# Designing a minibinder against a rhodanese domain-containing protein from Calyptratae

Target: MFPFRLSFPFWILLLIVASWAFAQDTLLEDKNLATYEEVKDIPNHPEKYLIDVRSRELVEKDGVIPGSIIIPFMELEKALMMNDKEFNMKYGREKPPRDAVVIFSCLGGQYAQMGSDLARKHGWEKAKPYLGSWLEWSKREGLD

Starting binder: SLEELIRYLRRLIREARGHPERTRNQLEDLLAVAEHMKEHGDDSPVLRELIAERAHAVERYMNQ

The predicted pose of the binder on its target:
């Protein structure tokens, strides 16, 4: 078992194991984690938001997931605290409303989880991570 | 408190030498965020709390 899955998925895995199919089904719903399929469908869902917290250098080098707003993790809290006008001026995109589904991606999932947790602490209760992030996306899309 | 958090993270990183590289990398990512806040004067209570929570979880894992 990869240590990455043990650090974050550990509590998710415990929910699956400690609770019968009910808890496992809940963890696999769109509400808790974003899947590759949900992320791929983002361009068809203007009510959902995808935030990529990789550095601009990595984004320029490797590419983007379509629909992504690029907000490097070190800027994320400030971005969440901007008013709508400031956010639009800086990122060229609409700031996600507090009731929106906001999906966070990064390179390998570590900062995506932190980004989701940070957004939830700031009132985005539907924030969730795409843990596969760029590494899964690039493989599934044939970009590696 | 930010200084205390940074010292705590550096201690955990030293203790992580006997653990998988992934464990140390997680702690180094947390330290990078904390050091960035210090360098830019952007001390955030919310982000400090988040960092501390995750650092404590890693410490508990290392002490099993």
């Amino acid at each position: 078992m990869f240590p990455f899955r043990l650090s974050f998925p550990f509590w998710i895995l415990l929910l699956i194991v400690a609770s019968w199919a009910f808890a496992q089904d809940t963890l696999l719903e769109d509400k808790n984690l974003a899947t590759y399929e949900e992320v791929k469908d983002i361009p068809n869902h203007p009510e959902k938001y995808l935030i990529d917290v990789r550095s601009r250098e990595l984004v320029e080098k490797d590419g983007v997931i379509p629909g992504s707003i690029i907000i490097p993790f070190m800027e994320l809290e400030k971005a969440l605290m901007m008013n709508d006008k400031e956010f639009n001026m800086k990122y060229g995109r609409e700031k996600p409303p507090r009731d929106a589904v906001v999906i966070f991606s990064c390179l390998g999932g570590q900062y995506a989880q932190m980004g989701s947790d940070l957004a939830r602490k700031h009132g985005w209760e539907k924030a969730k991570p795409y843990l596969g992030s760029w590494l899964e996306w690039s493989k599934r899309e044939g970009l590696d | 408190s930010l200084e205390e958090l940074i010292r705590y993270l550096r201690r955990l990183i030293r203790e992580a030498r006997g653990h998988p590289e992934r464990t140390r990398n997680q702690l180094e990512d947390l330290l990078a965020v904390a050091e960035h806040m210090k360098e830019h004067g952007d001390d955030s209570p919310v982000l400090r709390e988040l960092i501390a929570e995750r650092a404590h979880a890693v410490e508990r894992y290392m002490n099993q």

Every structure here is a computed model, and every binding outcome is a prediction rather than a measurement.

## R22→T and D42→E

The binder's R22, on helix 2, has no stable target contact, while its loop residue D42 forms a salt bridge with the target's K78. Swapping both is predicted to be neutral, so the starting sequence remains the working design. The longer E42 keeps the charge and the bridge.

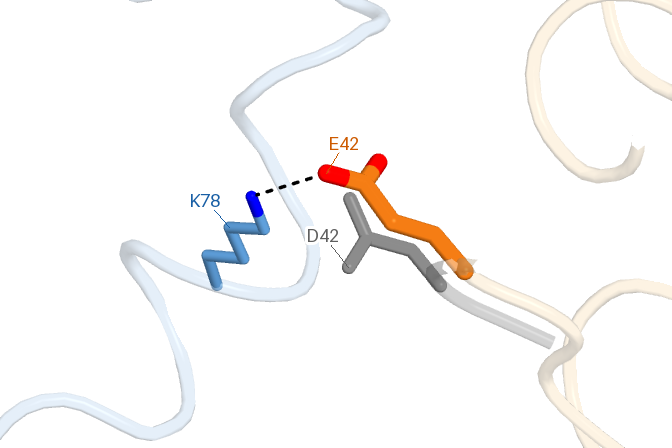
D42→E beside target K78, with the old side chain gray, the new one orange and the target blue. Dashes in these pictures mark polar contacts in a single prediction; the text follows the consensus of the predictions, so the two can differ.

## E53→A

On binder helix 3, E53 pairs with the target's K121. The alanine candidate ranks lower. A53 makes no lasting contact, suggesting that the salt bridge is missed when nothing takes its place.

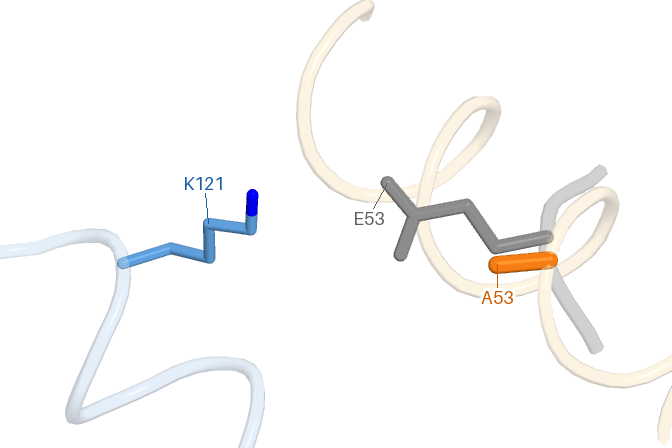
E53→A beside target K121.

## A32→E

A32, on binder helix 2, only grazes the target's M74. Glutamate comes out ahead in the prediction and joins the working design. Its longer side chain rests against M74 and hydrogen-bonds to target Y111, apparently outweighing the loss of binder D29's backbone hydrogen bond to that tyrosine.

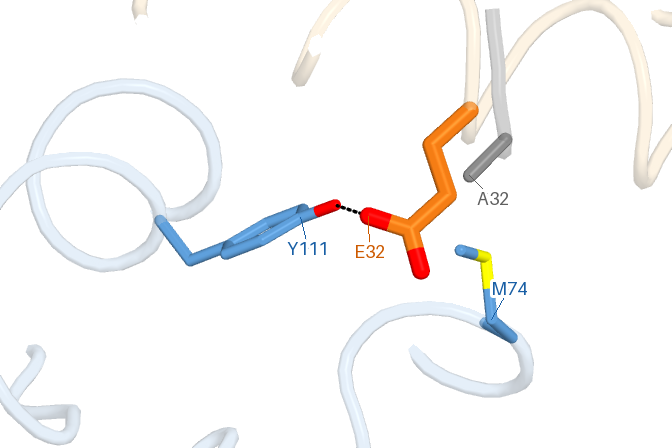
A32→E with target M74 and Y111.

## H56→R

H56, on binder helix 3, has no regular partner on the target. Arginine leaves the ranking essentially unchanged and is not kept. It finds no partner either, although binder E49 loses a salt bridge to target K121.

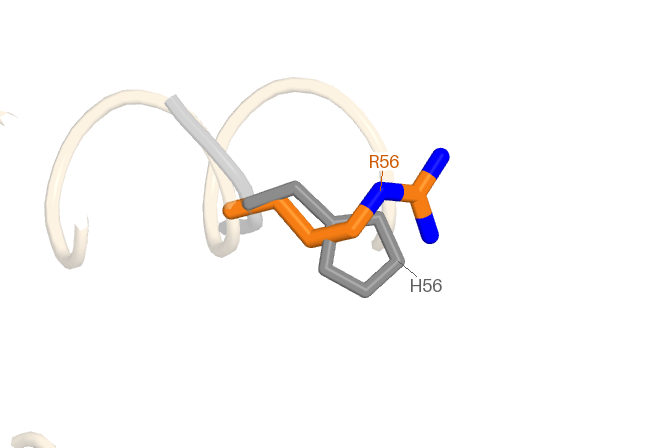
H56→R, with no target residue near enough to draw.

## R22→Y and N25→Y

On binder helix 2, R22 lacks a stable contact and N25 brushes the target's Q110. The double swap is predicted to be neutral and is set aside. Both rings merely skim Q110, and contacts gained elsewhere bring no evident benefit.

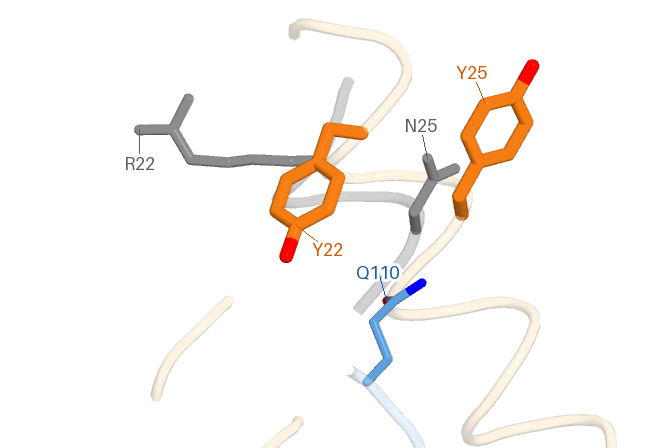
R22→Y and N25→Y near target Q110.

## L47→V and L50→E

Both leucines sit on binder helix 3: L47 lies against the target's L118, and L50 against D117, L118 and K121. This candidate underperforms badly in silico. It has no reliable modeled pose, so its contacts are unknown. A negative charge beside D117 and the greasy L118 is a plausible culprit, but shortening L47 may also matter.

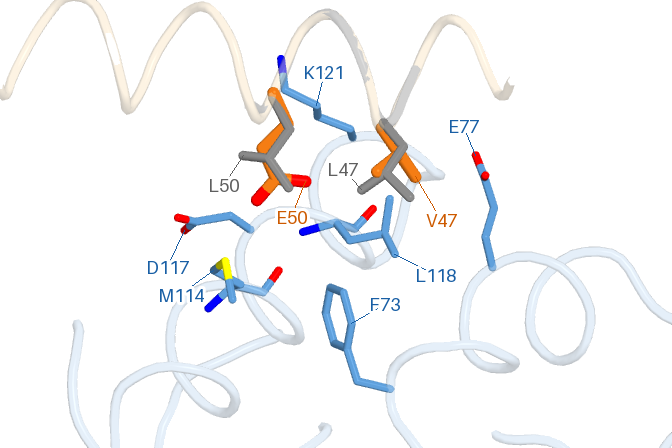
L47→V and L50→E laid onto the earlier pose, with target F73, E77, M114, D117, L118 and K121.

## V33→A

V33, on binder helix 2, nestles against the target's aromatic F73 and Y111. Alanine is computed to be strongly unfavorable. It scarcely reaches them, and helix 3 loses contacts with target L118, K121 and H122. Valine's branched side chain probably fills space that helps seat both helices.

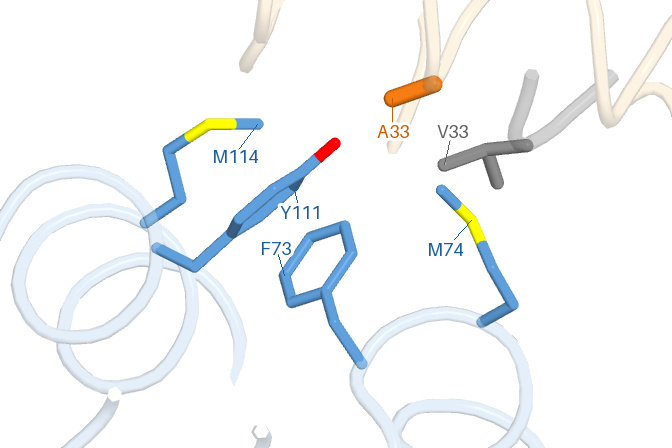
V33→A with target F73, M74, Y111 and M114.

## D29→S and H36→Y

Along binder helix 2, D29 leans on the target's Y111 and H36 on its M74. The candidate ranks about level, leaving the working design unchanged. Both replacements keep those partners, and S29 adds a backbone hydrogen bond to Y111 without apparent reward.

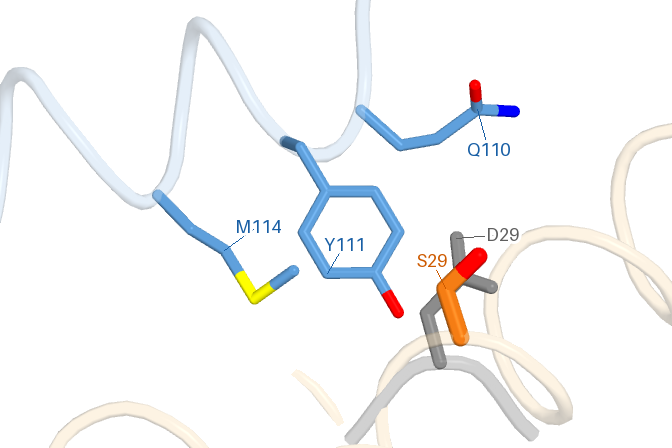
D29→S with target Q110, Y111 and M114.

## D29→T and R48→A

The binder's D29 rests on target Y111, whereas R48, on helix 3, makes no consistent contact. Together these swaps outperform the working design in silico, and both are kept. T29 stays against Y111 and binder V33 gains target M114, while the binder's E32 and D42 lose M74 and K78, respectively. Better hydrophobic packing may be responsible, but neither swap can be credited alone.

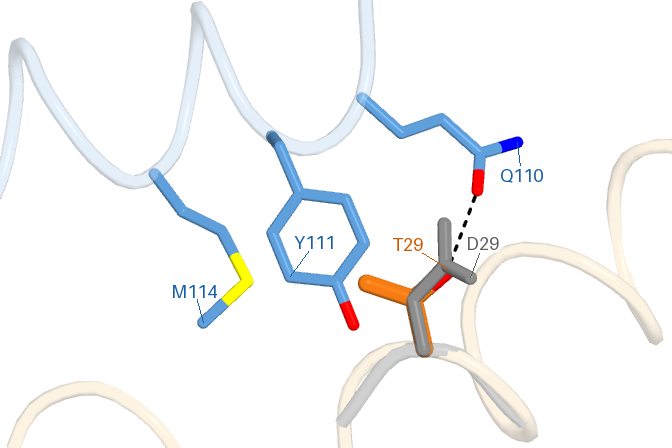
D29→T, with the old binder laid onto the new pose beside target Q110, Y111 and M114.

## N25→S

The binder's N25 lightly touches target Q110. Serine is predicted to be neutral and is not adopted. It hydrogen-bonds to Q110, perhaps just replacing a comparable bond to water.

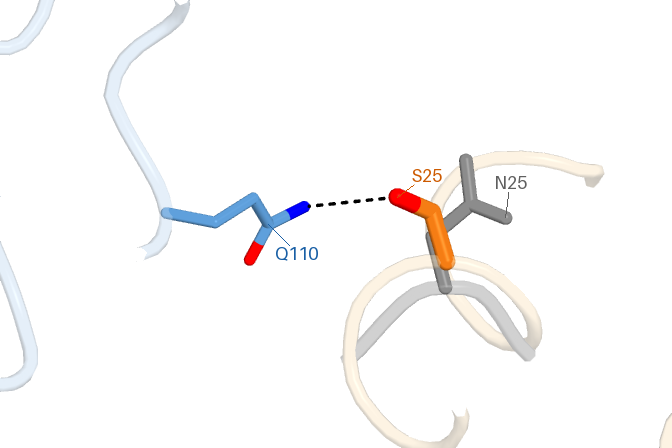
N25→S beside target Q110.

## L50→F and R60→K

On binder helix 3, L50 contacts the target's D117, L118 and K121, while R60 has no steady partner. The pair comes out behind in the prediction. F50 keeps those neighbors and adds M114, which binder V33 loses; K60 stays unengaged. The ring may crowd the site, though its effect is not isolated.

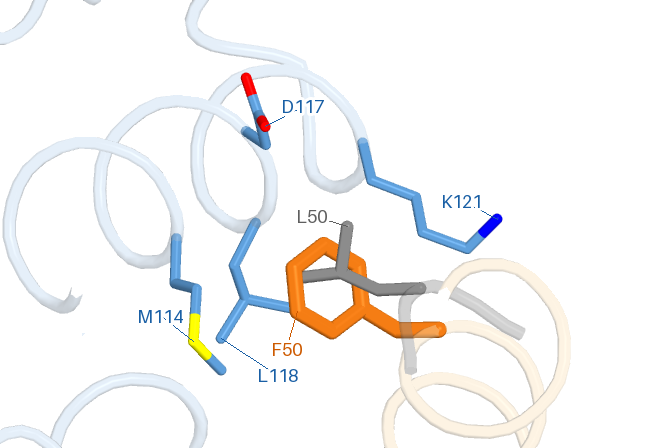
L50→F with target M114, D117, L118 and K121.

## E53→L and R54→K

The binder's E53 and R54 form salt bridges with target K121 and D117, respectively. Swapping both barely moves the ranking, and the working design stands. L53 only grazes K121, while K54 retains its bridge and presses against target M114 and D117. That packing might offset the lost charge pair.

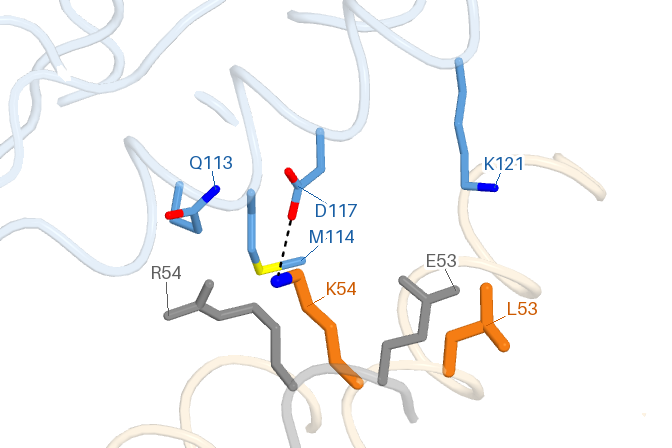
E53→L and R54→K with target Q113, M114, D117 and K121.

## H36→Y

The binder's H36, which lies against target M74, now changes alone. The predicted effect is neutral, so histidine stays. Tyrosine meets the same methionine, suggesting that either ring serves.

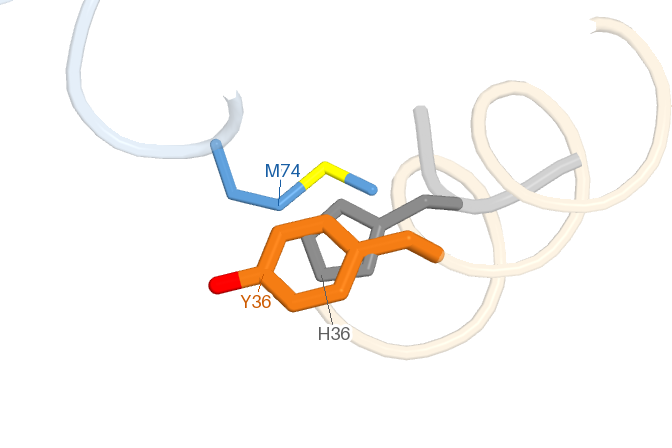
H36→Y beside target M74.

## L30→Y

L30, on binder helix 2, touches the target's M114. Tyrosine ranks about the same and is not carried forward. The pose shifts but the contact survives, perhaps because the binder moves to accommodate the ring.

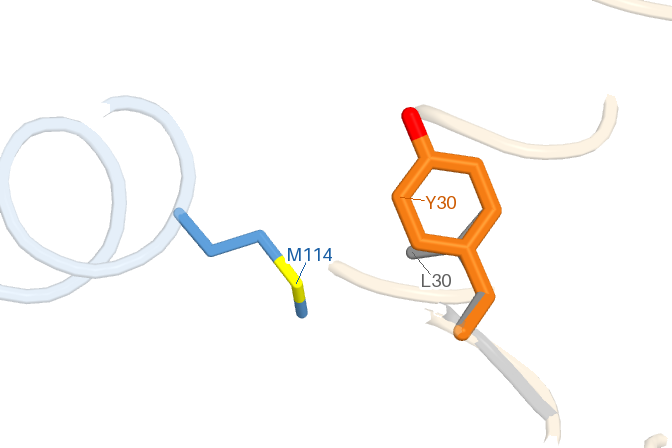
L30→Y beside target M114, with the old binder laid onto the new pose.

## Q26→M and R54→K

Q26, on binder helix 2, just reaches the target's Q110, and R54 pairs with its D117. This combination is computed to be favorable and becomes the working design. M26 lies along target Q110 and Q113, binder N25 settles against Q110, and K54 preserves the salt bridge. Methionine's flexible, nonpolar chain plausibly extends the interface, although lysine may contribute too.

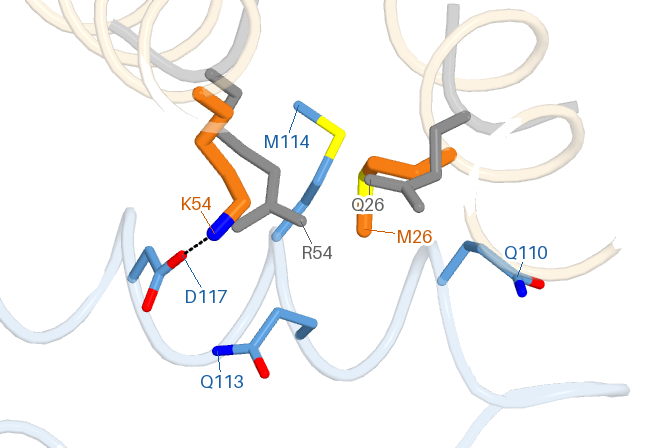
Q26→M and R54→K with target Q110, Q113, M114 and D117.

## N25→T and K54→Q

The binder's N25 now sits against target Q110, and K54 bridges to target D117. The swaps are predicted to be deleterious. T25 keeps its partner, Q54 offers D117 an uncharged hydrogen bond donor, and binder M26 trades target Q113 for M114. Losing the charge pair is a likely cost, but threonine could share the blame.

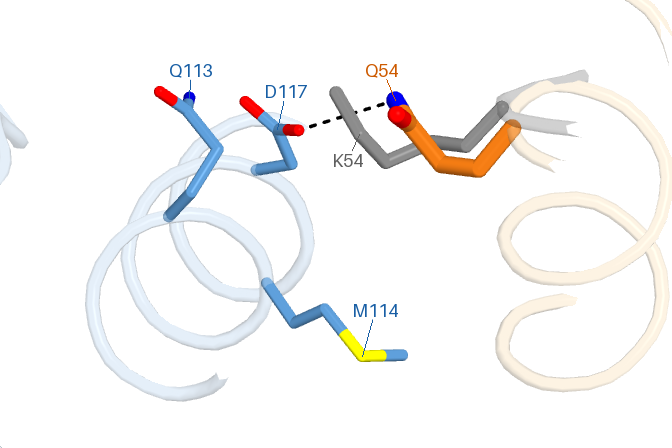
K54→Q with target Q113, M114 and D117.

## T29→Y and L30→W

Binder T29 contacts the target's Q110 and Y111, while neighboring L30 meets M114. With two aromatics here, the candidate ranks far lower. The rings keep those partners, but the pose shifts and the binder's N25, M26 and V33 each lose a contact. Their combined bulk probably displaces helix 2.

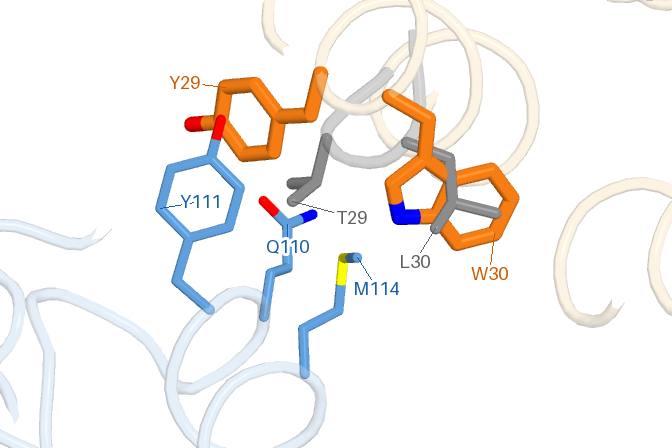
T29→Y and L30→W with target Q110, Y111 and M114.

## E32→L and H36→N

The binder's E32 hydrogen-bonds to target Y111, and H36 rests on target M74. This candidate comes out far behind in the prediction. Leucine's side chain cannot make that bond and hardly touches Y111, while N36 still meets M74. The missing bond, the missing ring or both could explain the drop.

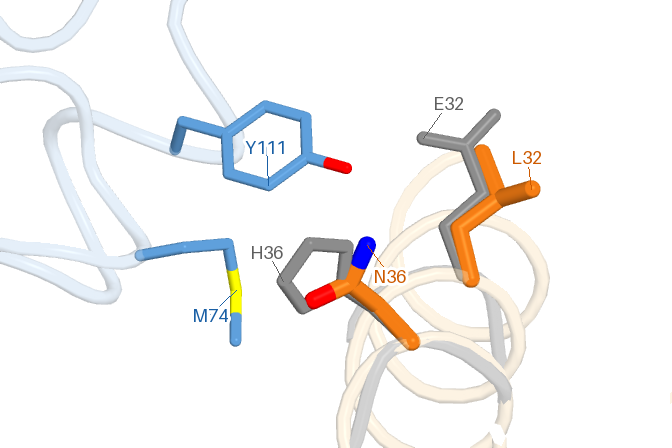
E32→L and H36→N with target M74 and Y111, the old binder laid onto the new pose.

## The final design: Q26→M, D29→T, A32→E, R48→A and R54→K

The best design overall carries these five swaps, ranks far higher than the start and has a confidently predicted interface.

Final binder: SLEELIRYLRRLIREARGHPERTRNMLETLLEVAEHMKEHGDDSPVLAELIAEKAHAVERYMNQ

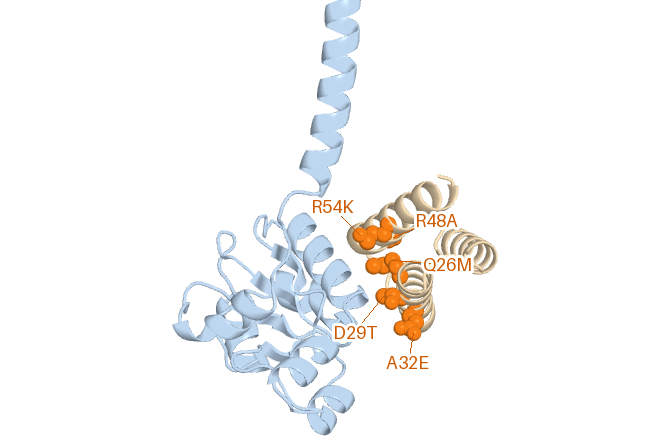
The final complex, with the target pale blue, the binder pale orange and side chains that differ from the start as orange spheres.

## What this target wants from a binder

The predictions favor medium-sized hydrophobic side chains at binder positions 33, 47 and 50, covering the target's F73, Y111, M114 and L118. Valine at 33 has the clearest support, since it is tested alone. Position 30 accepts leucine or tyrosine, and position 36 histidine or tyrosine.

Around that core, the models prefer glutamate at 32 to hydrogen-bond with target Y111, a positive charge at 54 facing D117, and glutamate over alanine at 53 facing K121. A compact threonine at 29 and methionine at 26 also appear suitable, though each arrives alongside another swap.

The predictions argue against shrinking position 33, or placing large aromatics at both 29 and 30. Paired swaps also cast doubt on glutamate or phenylalanine at 50, an uncharged 54, and giving up E32 and H36 together. An added contact does not by itself promise better predicted binding.